# Building a minibinder against a UspA domain protein: what each mutation does

## The starting design and how it sits

The target is a UspA domain-containing protein from unclassified Betaproteobacteria; UspA domains are named for the universal stress proteins. The binder is an 81-residue helical minibinder.

Target sequence: MYRKIMVVTFGTELSNKAVKEAARLAHSVGAKLLILHVRSPLDVPDHADGGALSRLGEERIMDEIYDQERKLLEGAVGIAASFGVEAETAFIADLAAHEAIVRVCQEQQCDLIVMATRIHRAIPGFLVQSQTQKVLAKTSTPVLVVR

Starting binder sequence: MKFNNGIDLEKLKKAVEAIINGSDDKEDILEQLSKDVKKLDEEQFNKLIDEVLELAEKSKKPIRIRFLIRTLRDVFKRARQ

Co-folded model of the target and the binder:
């Protein structure tokens, strides 16, 4: 069965659903769990953008953004812990996240990738391929897609 | 408006709007937008940035817009090396 499961989080609630499913599976089969956080340069909390945070200097803004990222990752680790799974963590900050996901999976010898996916909203004339679709095209590792 | 390389400024503007509004797929949209930006010449890029700045005047998300502009400028600059 699976020995080391990688779950990818983009720091969203949908990603937390993927973490939950991955942790449940890891517990059931005795696999190790790696939580891979994909950092976005655009991760600014909606409630903070346009408020007091917007008036701070760059260093302070980045500190608050990193604090929110840390809290989201701690939440994911906490979800895994609620299923009795002590998860390892890692992060990537690449714009081509799918390449880094496949690379880390290989380096960490993961034998399953768990990802959440969302239904694309079409922008007329602007083709967008999800990171999940790109990972599927680039790896032979099994991918469990959580919807 | 279409550019000579087949890229449509109105489509890029809509991609920017989706990113600013926090679309669920904003990271995927940003990656594709970045690929399109690499194909622009300086005049085309400046027109795109002007459109983003115009959206910024109406937006209540100034941090996100500032980070987006920085990302796009960096992508454009590196593509021209």
């Amino acid at each position: 069965m699976y020995r080391k499961i990688m779950v990818v989080t983009f720091g969203t609630e949908l990603s937390n659903k993927a973490v939950k499913e991955a942790a449940r599976l890891a517990h059931s089969v005795g696999a190790k769990l790696l939580i891979l956080h994909v950092r976005s340069p655009l991760d600014v909390p909606d409630h903070a953008d346009g408020g007091a945070l917007s008036r701070l200097g760059e260093e302070r803004i980045m500190d608050e953004i990193y604090d929110q990222e840390r809290k989201l990752l701690e939440g994911a680790v906490g979800i895994a812990a609620s299923f009795g799974v002590e998860a390892e963590t890692a992060f990537i900050a690449d714009l081509a996240a799918h390449e880094a996901i496949v690379r880390v999976c290989q380096e960490q010898q993961c034998d399953l990738i768990v990802m959440a996916t969302r239904i694309h909203r079409a922008i007329p004339g602007f083709l967008v391929q999800s990171q999940t679709q790109k990972v599927l095209a680039k790896t032979s590792t099994p991918v469990l897609v959580v919807r | 408006m279409k550019f000579n390389n087949g890229i449509d400024l109105e489509k890029l503007k809509k991609a920017v709007e989706a990113i600013i509004n926090g679309s669920d797929d904003k990271e995927d949209i940003l990656e594709q937008l970045s690929k399109d930006v690499k194909k622009l010449d300086e005049e085309q890029f400046n027109k795109l940035i002007d459109e983003v700045l115009e959206l910024a005047e109406k937006s209540k998300k100034p941090i996100r817009i500032r980070f987006l502009i920085r990302t796009l400028r960096d992508v454009f600059k590196r593509a021209r090396q």

The structures and the outcomes here are all computed: a structure prediction model scores each interface, and no assay has tested any of it.

The starting design has no settled place on the target. The model offers no docking arrangement it trusts, so I can say where a residue sits in the binder, but not what it touches. Each step below is compared with the running best, which at first is this design.

## The loop before helix 2 and the start of helix 4

Record for p.Asp25Leu plus p.Asp36Glu. Predicted outcome: no change in affinity. The running best stays as it is. Asp25 lies in the loop before helix 2, and Leu swaps its charge for a greasy side chain. Asp36, in helix 2, keeps its negative charge and gains length. Neither version is placed reliably, so no contact explains the tie.

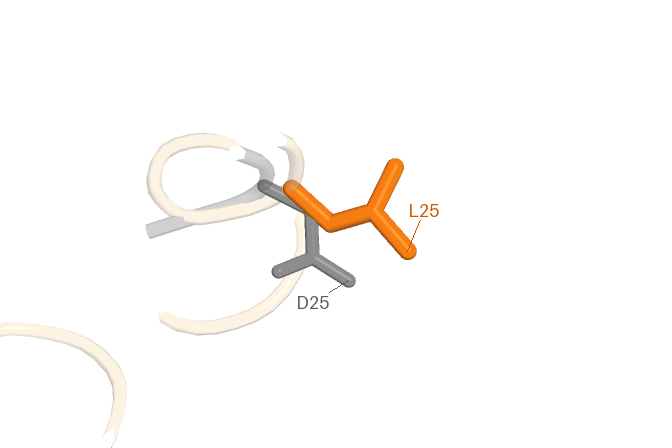
Close-up of p.Asp25Leu, with the old side chain gray and the new one orange; target residues would be blue, but none is close enough to be drawn. Each close-up shows one of several predicted models, with close polar atoms joined by dashes; the text follows the consensus of the predictions, so the two can differ.

If p.Lys61Asn and p.Arg64His are engineered into this binder together, the target is predicted to find it a looser partner. The pair is dropped. Lys61 sits just before helix 4 and Arg64 near its start. Asn removes one positive charge, and His is smaller and usually less charged than Arg. Lost positive charge may matter, but there are no dependable contacts to confirm it.

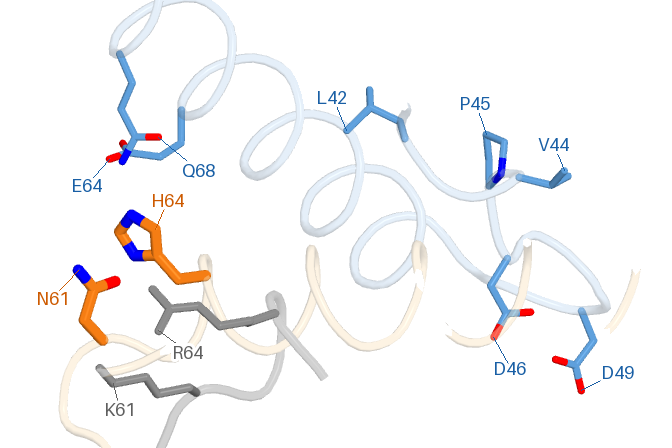
Close-up of p.Arg64His and p.Lys61Asn, with target residues including Leu42, Val44, Pro45, Asp46 and Asp49.

With p.Glu31Gln and p.Leu68Asp, predicted binding weakens, and the running best stands. Glu31, in helix 2, loses its charge but stays about the same size. Leu68, in helix 4, goes from greasy to acidic, a much harsher swap. The two arrive together and neither is reliably placed, so the blame can't be divided.

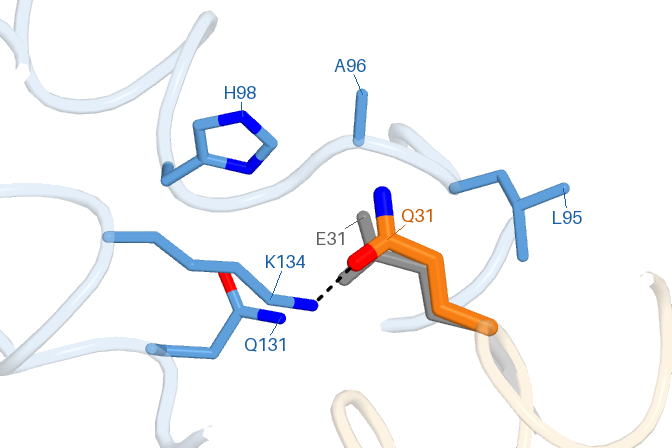
Close-up of p.Glu31Gln, with target residues Leu95, Ala96, His98, Gln131 and Lys134.

With p.Asp28Glu and p.Arg64Val, the predicted affinity of the binder for the target stays where it was. Neither mutation is kept. Asp28, early in helix 2, keeps its charge on a longer side chain, while Arg64 gives up its charge for a compact greasy group. With no trusted arrangement before or after, this tie says little about either position.

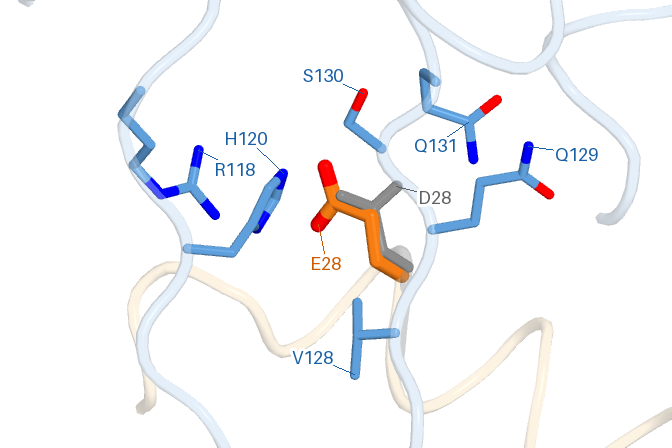
Close-up of p.Asp28Glu, with target residues Arg118, His120, Val128, Gln129, Ser130 and Gln131.

So here's the deal with the p.Arg64Lys variant: it is predicted to bind the target worse. Arg64 stays. This one is a single mutation, so the loss belongs to position 64. Lys keeps the positive charge but has fewer hydrogen-bonding groups than Arg, which may be the difference. The contacts can't yet show it.

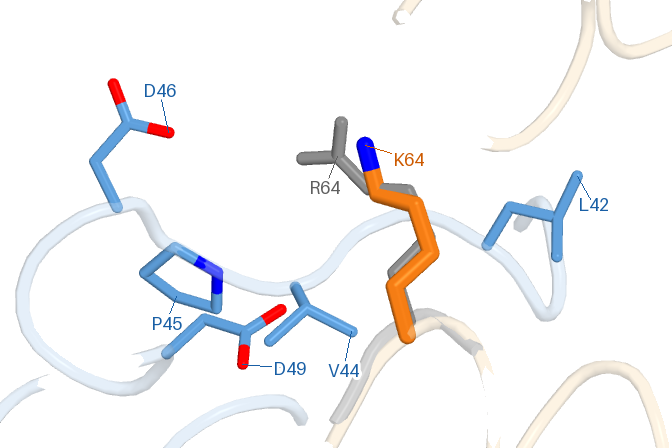
Close-up of p.Arg64Lys, with target residues Leu42, Val44, Pro45, Asp46 and Asp49.

p.Asp24Leu with p.Ile63Arg is worth a look, because the pair is predicted to impair binding to the target. It isn't carried forward. Asp24 is in the loop before helix 2 and becomes greasy; Ile63, near the start of helix 4, becomes long and charged. Both change character completely, and no reliable contact says which one hurts.

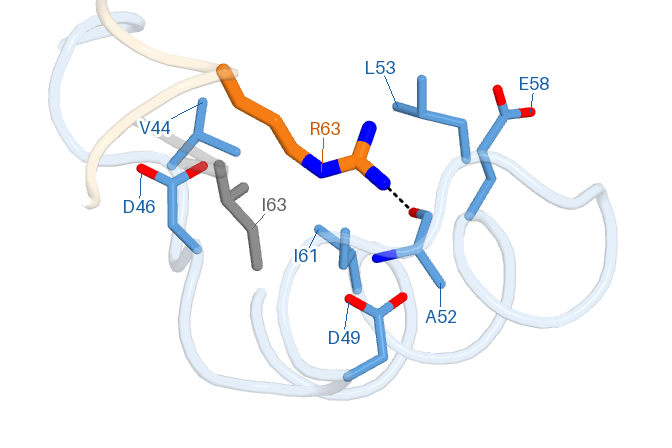
Close-up of p.Ile63Arg, with target residues including Val44, Asp46, Asp49, Glu58 and Ile61.

Record for p.Asp28Thr plus p.Ile63Asn. Predicted outcome: no change in affinity. The starting design is still the running best. Thr removes the charge at 28, and Asn puts a polar side chain at 63. The binder remains without a dependable position on the target, so the tie goes unexplained.

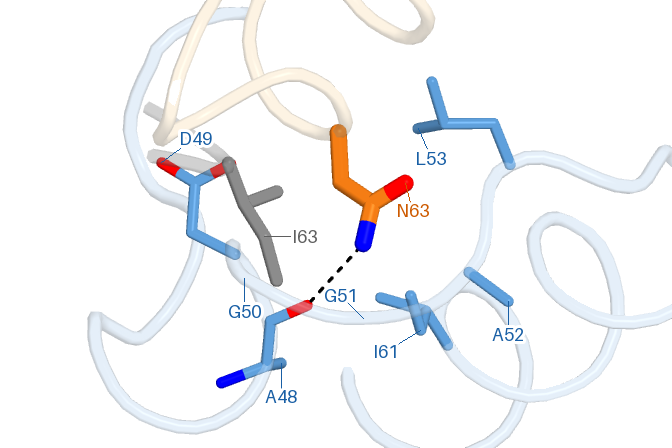
Close-up of p.Ile63Asn, with target residues including Ala48, Asp49, Ala52, Leu53 and Ile61.

## Positions 30 and 63

If p.Leu30Ser and p.Ile63Thr are engineered into this binder, the target is predicted to find it a tighter partner. Both are carried forward. The model now settles on an arrangement. Ser30, in helix 2, rests against the target's Leu42, and its side chain hydrogen-bonds to the backbone of Leu95. Thr63 sits against Ala48, and its side chain hydrogen-bonds to the Ala48 backbone and to Asp49; its own backbone also bonds to Asp49. Small side chains that can hydrogen-bond probably suit these spots better than greasy ones, though the pair shares the credit.

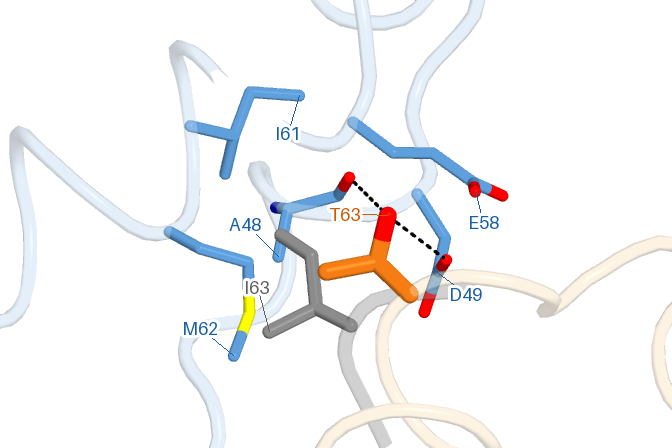
Close-up of p.Ile63Thr, with target residues Ala48, Asp49, Glu58, Ile61 and Met62.

With p.Thr63Pro and p.Arg78Asn, predicted binding weakens by a wide margin. Thr63 and Arg78 stay. Before the change, Thr63 makes the bonds just described, while Arg78, far along helix 4, hydrogen-bonds to the backbone of the target's Ala93 and pairs its charge with Asp94, despite having Arg103 nearby. Afterwards the reliable placement is gone. Pro has no hydroxyl and no backbone NH, and Asn carries no charge, so both swaps plausibly contribute.

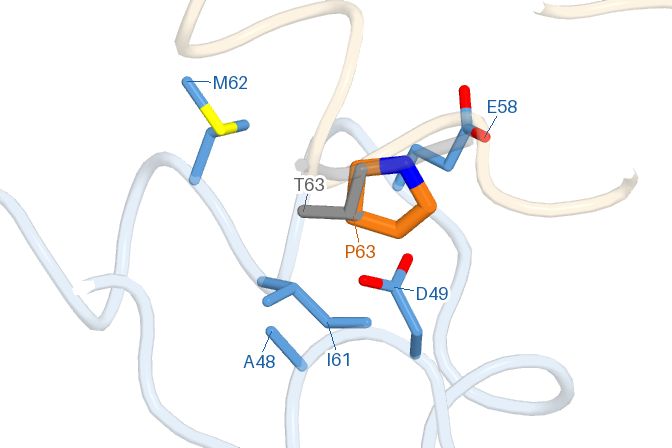
Close-up of p.Thr63Pro, with target residues Ala48, Asp49, Glu58, Ile61 and Met62.

## Positions 31 and 67

With p.Glu31Asp and p.Phe67Ile, the predicted affinity of the binder for the target rises sharply. Both join the running best. Glu31 already pairs with the target's Lys134 and bonds to His98, but sits close to Glu99, a like charge. Asp31 keeps the Lys134 pairing, hydrogen-bonds to Gln131, rests against Ala96 and His98, and is no longer listed near Glu99. In helix 4, Phe67 spreads over Arg39, Val44, Met62, Ile65 and Tyr66, whereas Ile67 sits on Val44, Ile61 and Met62. Shorter side chains may simply fit better here, but the two mutations can't be separated.

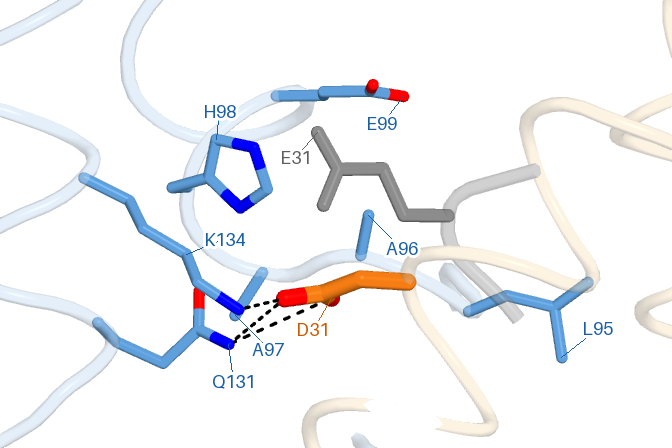
Close-up of p.Glu31Asp, with target residues including Ala96, His98, Glu99, Gln131 and Lys134.

So here's the deal with the p.Asp31Glu and p.Lys60Met variant: it is predicted to bind the target worse. The running best keeps Asp31 and Lys60. Glu31 still reaches Gln131 and Lys134 but loses His98, and Lys60, in the loop before helix 4, gives up only a glancing touch on Asp49. The whole binder also shifts, costing Asp28 its charge pairing with Lys134 and Ser30 its bond to the Leu95 backbone. The extra length of Glu may drive that shift, but Met60 can't be ruled out.

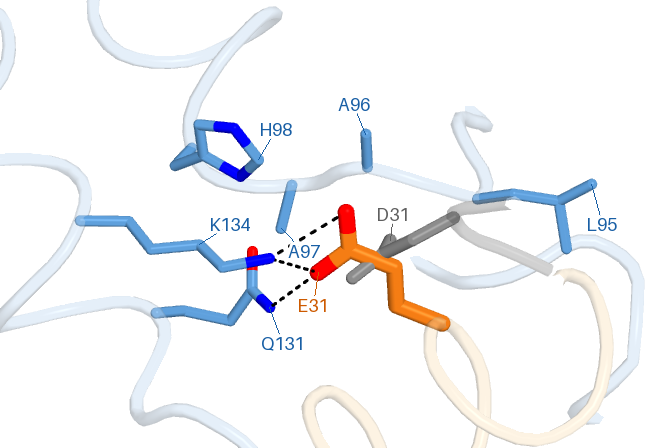
Close-up of p.Asp31Glu, with target residues including Leu95, Ala96, His98, Gln131 and Lys134.

## The charged and greasy contacts of helices 2 and 4

p.Lys38Glu with p.Arg78Thr is worth a look, because the pair is predicted to impair binding to the target severely. It is left out. In the running best, Lys38 in helix 2 pairs with the target's Glu99, and Arg78 pairs with Asp94 while lying against Arg103. Glu38 would set negative against negative, and Thr78 has no charge to offer Asp94. That likely explains why the model loses its confident placement.

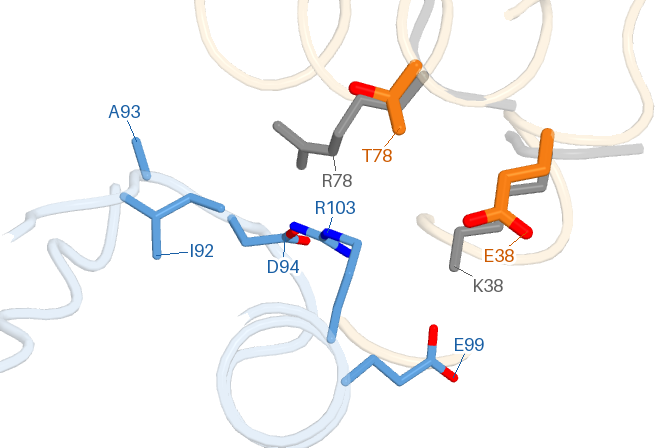
Close-up of p.Arg78Thr and p.Lys38Glu, with target residues Ile92, Ala93, Asp94, Glu99 and Arg103.

Record for p.Leu68Asp plus p.Arg70Met. Predicted outcome: a large loss of affinity. The running best is unchanged. Leu68 rests on the target's Pro41, a greasy contact that an acidic side chain should serve poorly. Arg70 pairs with Glu58 and lies along Met62; Met could still cover Met62 but can't answer the charge. The binder no longer has a trusted position, and the shares of the damage are unknown.

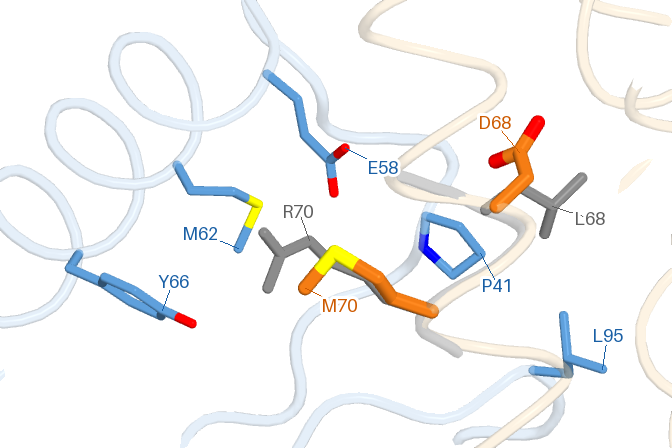
Close-up of p.Arg70Met and p.Leu68Asp, with target residues Pro41, Glu58, Met62, Tyr66 and Leu95.

If p.Ser30Leu and p.Arg78Lys are engineered into this binder, the target is predicted to find it a much looser partner. Ser30 and Arg78 remain. Leu30 can't make the side-chain hydrogen bond that Ser30 gives the Leu95 backbone. Lys78 keeps the positive charge, so charge loss isn't the explanation there. Again no reliable placement survives, and the pair can't be split.

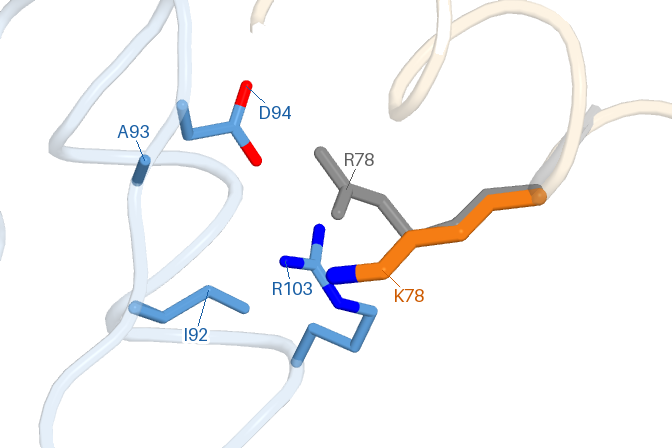
Close-up of p.Arg78Lys, with target residues Ile92, Ala93, Asp94 and Arg103.

## Along helix 4

With p.Ile67Val and p.Val75Leu, predicted binding weakens, so neither is adopted. Val67 still reaches the target's Val44 but loses Ile61 and Met62, as might be expected of a smaller side chain. Leu75, despite being larger, only grazes Leu95, where Val75 sits firmly. The binder shifts as well, and Ser30 loses its bond to the Leu95 backbone.

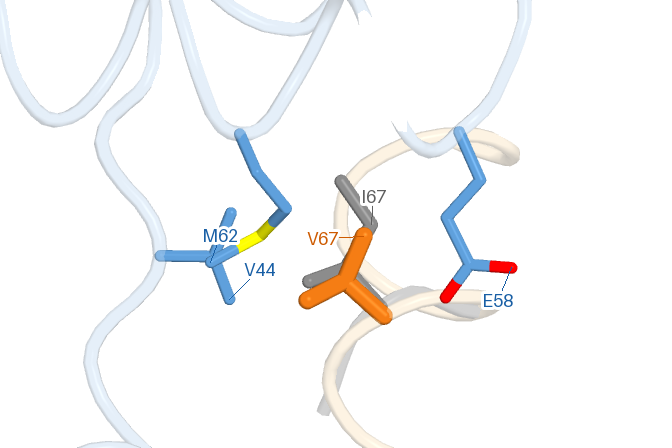
Close-up of p.Ile67Val, with target residues Val44, Glu58 and Met62.

With p.Leu72Met, the predicted affinity of the binder for the target rises. Met72 joins the running best, and as a lone mutation it earns the credit. Its own contact hardly explains why: Leu and Met alike only skim the target's Leu95. Elsewhere, Ser30 regains Leu42, Thr63 reaches Glu58 and Thr71 touches Pro41, while Lys26 loses Leu42 and Lys61 loses Asp49. Flexible Met may allow a slightly better fit, but that's a guess.

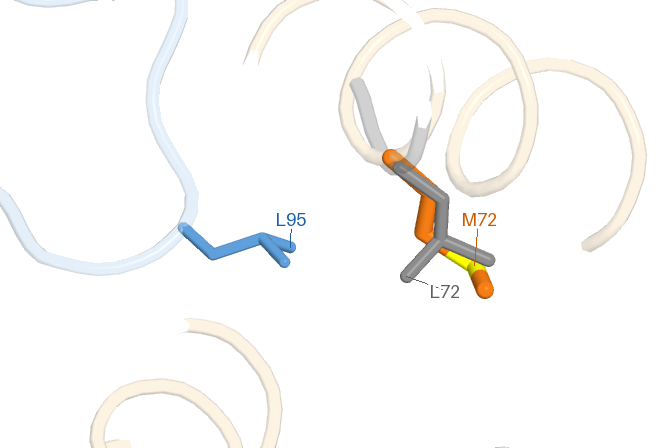
Close-up of p.Leu72Met, with target residue Leu95.

So here's the deal with the p.Arg64Lys variant, now tried in the running best: it is predicted to bind the target worse. Arg64 stays. This time the contacts are readable. Lys64 keeps its charge pairing with the target's Asp46, its place against Val44 and its backbone bond to Asp49. It loses the side-chain hydrogen bonds to the backbones of Val44 and Pro45, which is the likeliest reason for the drop.

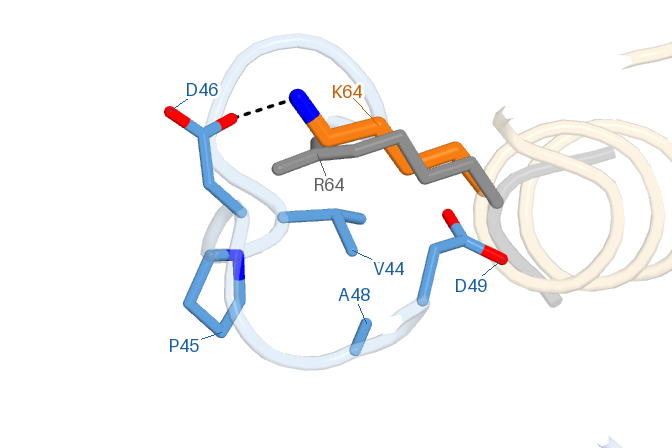
Close-up of p.Arg64Lys, with target residues Val44, Pro45, Asp46, Ala48 and Asp49.

## The overall best, and what this target wants from a binder

The overall best is the design from the p.Leu72Met step. It carries Ser30, Asp31, Thr63, Ile67 and Met72, and is predicted to bind far better than the start, with a confidently placed interface.

Final binder sequence: MKFNNGIDLEKLKKAVEAIINGSDDKEDISDQLSKDVKKLDEEQFNKLIDEVLELAEKSKKPTRIRILIRTMRDVFKRARQ

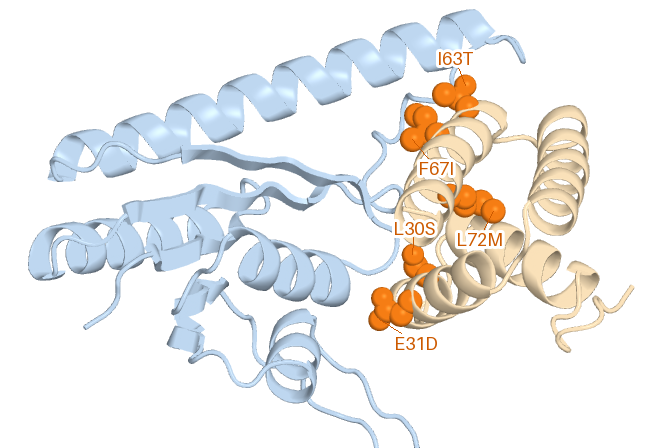
The whole final complex, with the target pale blue, the binder pale orange and the side chains that differ from the start as orange spheres.

The predictions favor a binder that lays helices 2 and 4 against the target's 41–49 loop, its Glu58–Met62 helix and the stretch from Ile92 to His98.

Position 64 gives the clearest lesson: Arg beats Lys both times, each time as a lone mutation. The Val tie came with a second mutation and before the binder had a settled position, so it carries little weight.

Small polar residues look best at 30 and 63, where Ser and Thr reach backbone and Asp49. Position 31 favors Asp, short and acidic, facing Lys134. Position 67 favors mid-sized, greasy Ile over Phe or Val. All of these rest on paired mutations, so hold them a little loosely. Met at 72 stands on its own, though its reason is unclear.

For charge, the predictions favor Lys38 facing Glu99, Arg70 facing Glu58 and Arg78 facing Asp94. Asn, Thr and Lys at 78 all come with large predicted losses, always alongside another mutation. Leu68 belongs against Pro41.

What to avoid, with the same caution about pairs, is acid at 38 or 68, Pro at 63, and Leu at 30.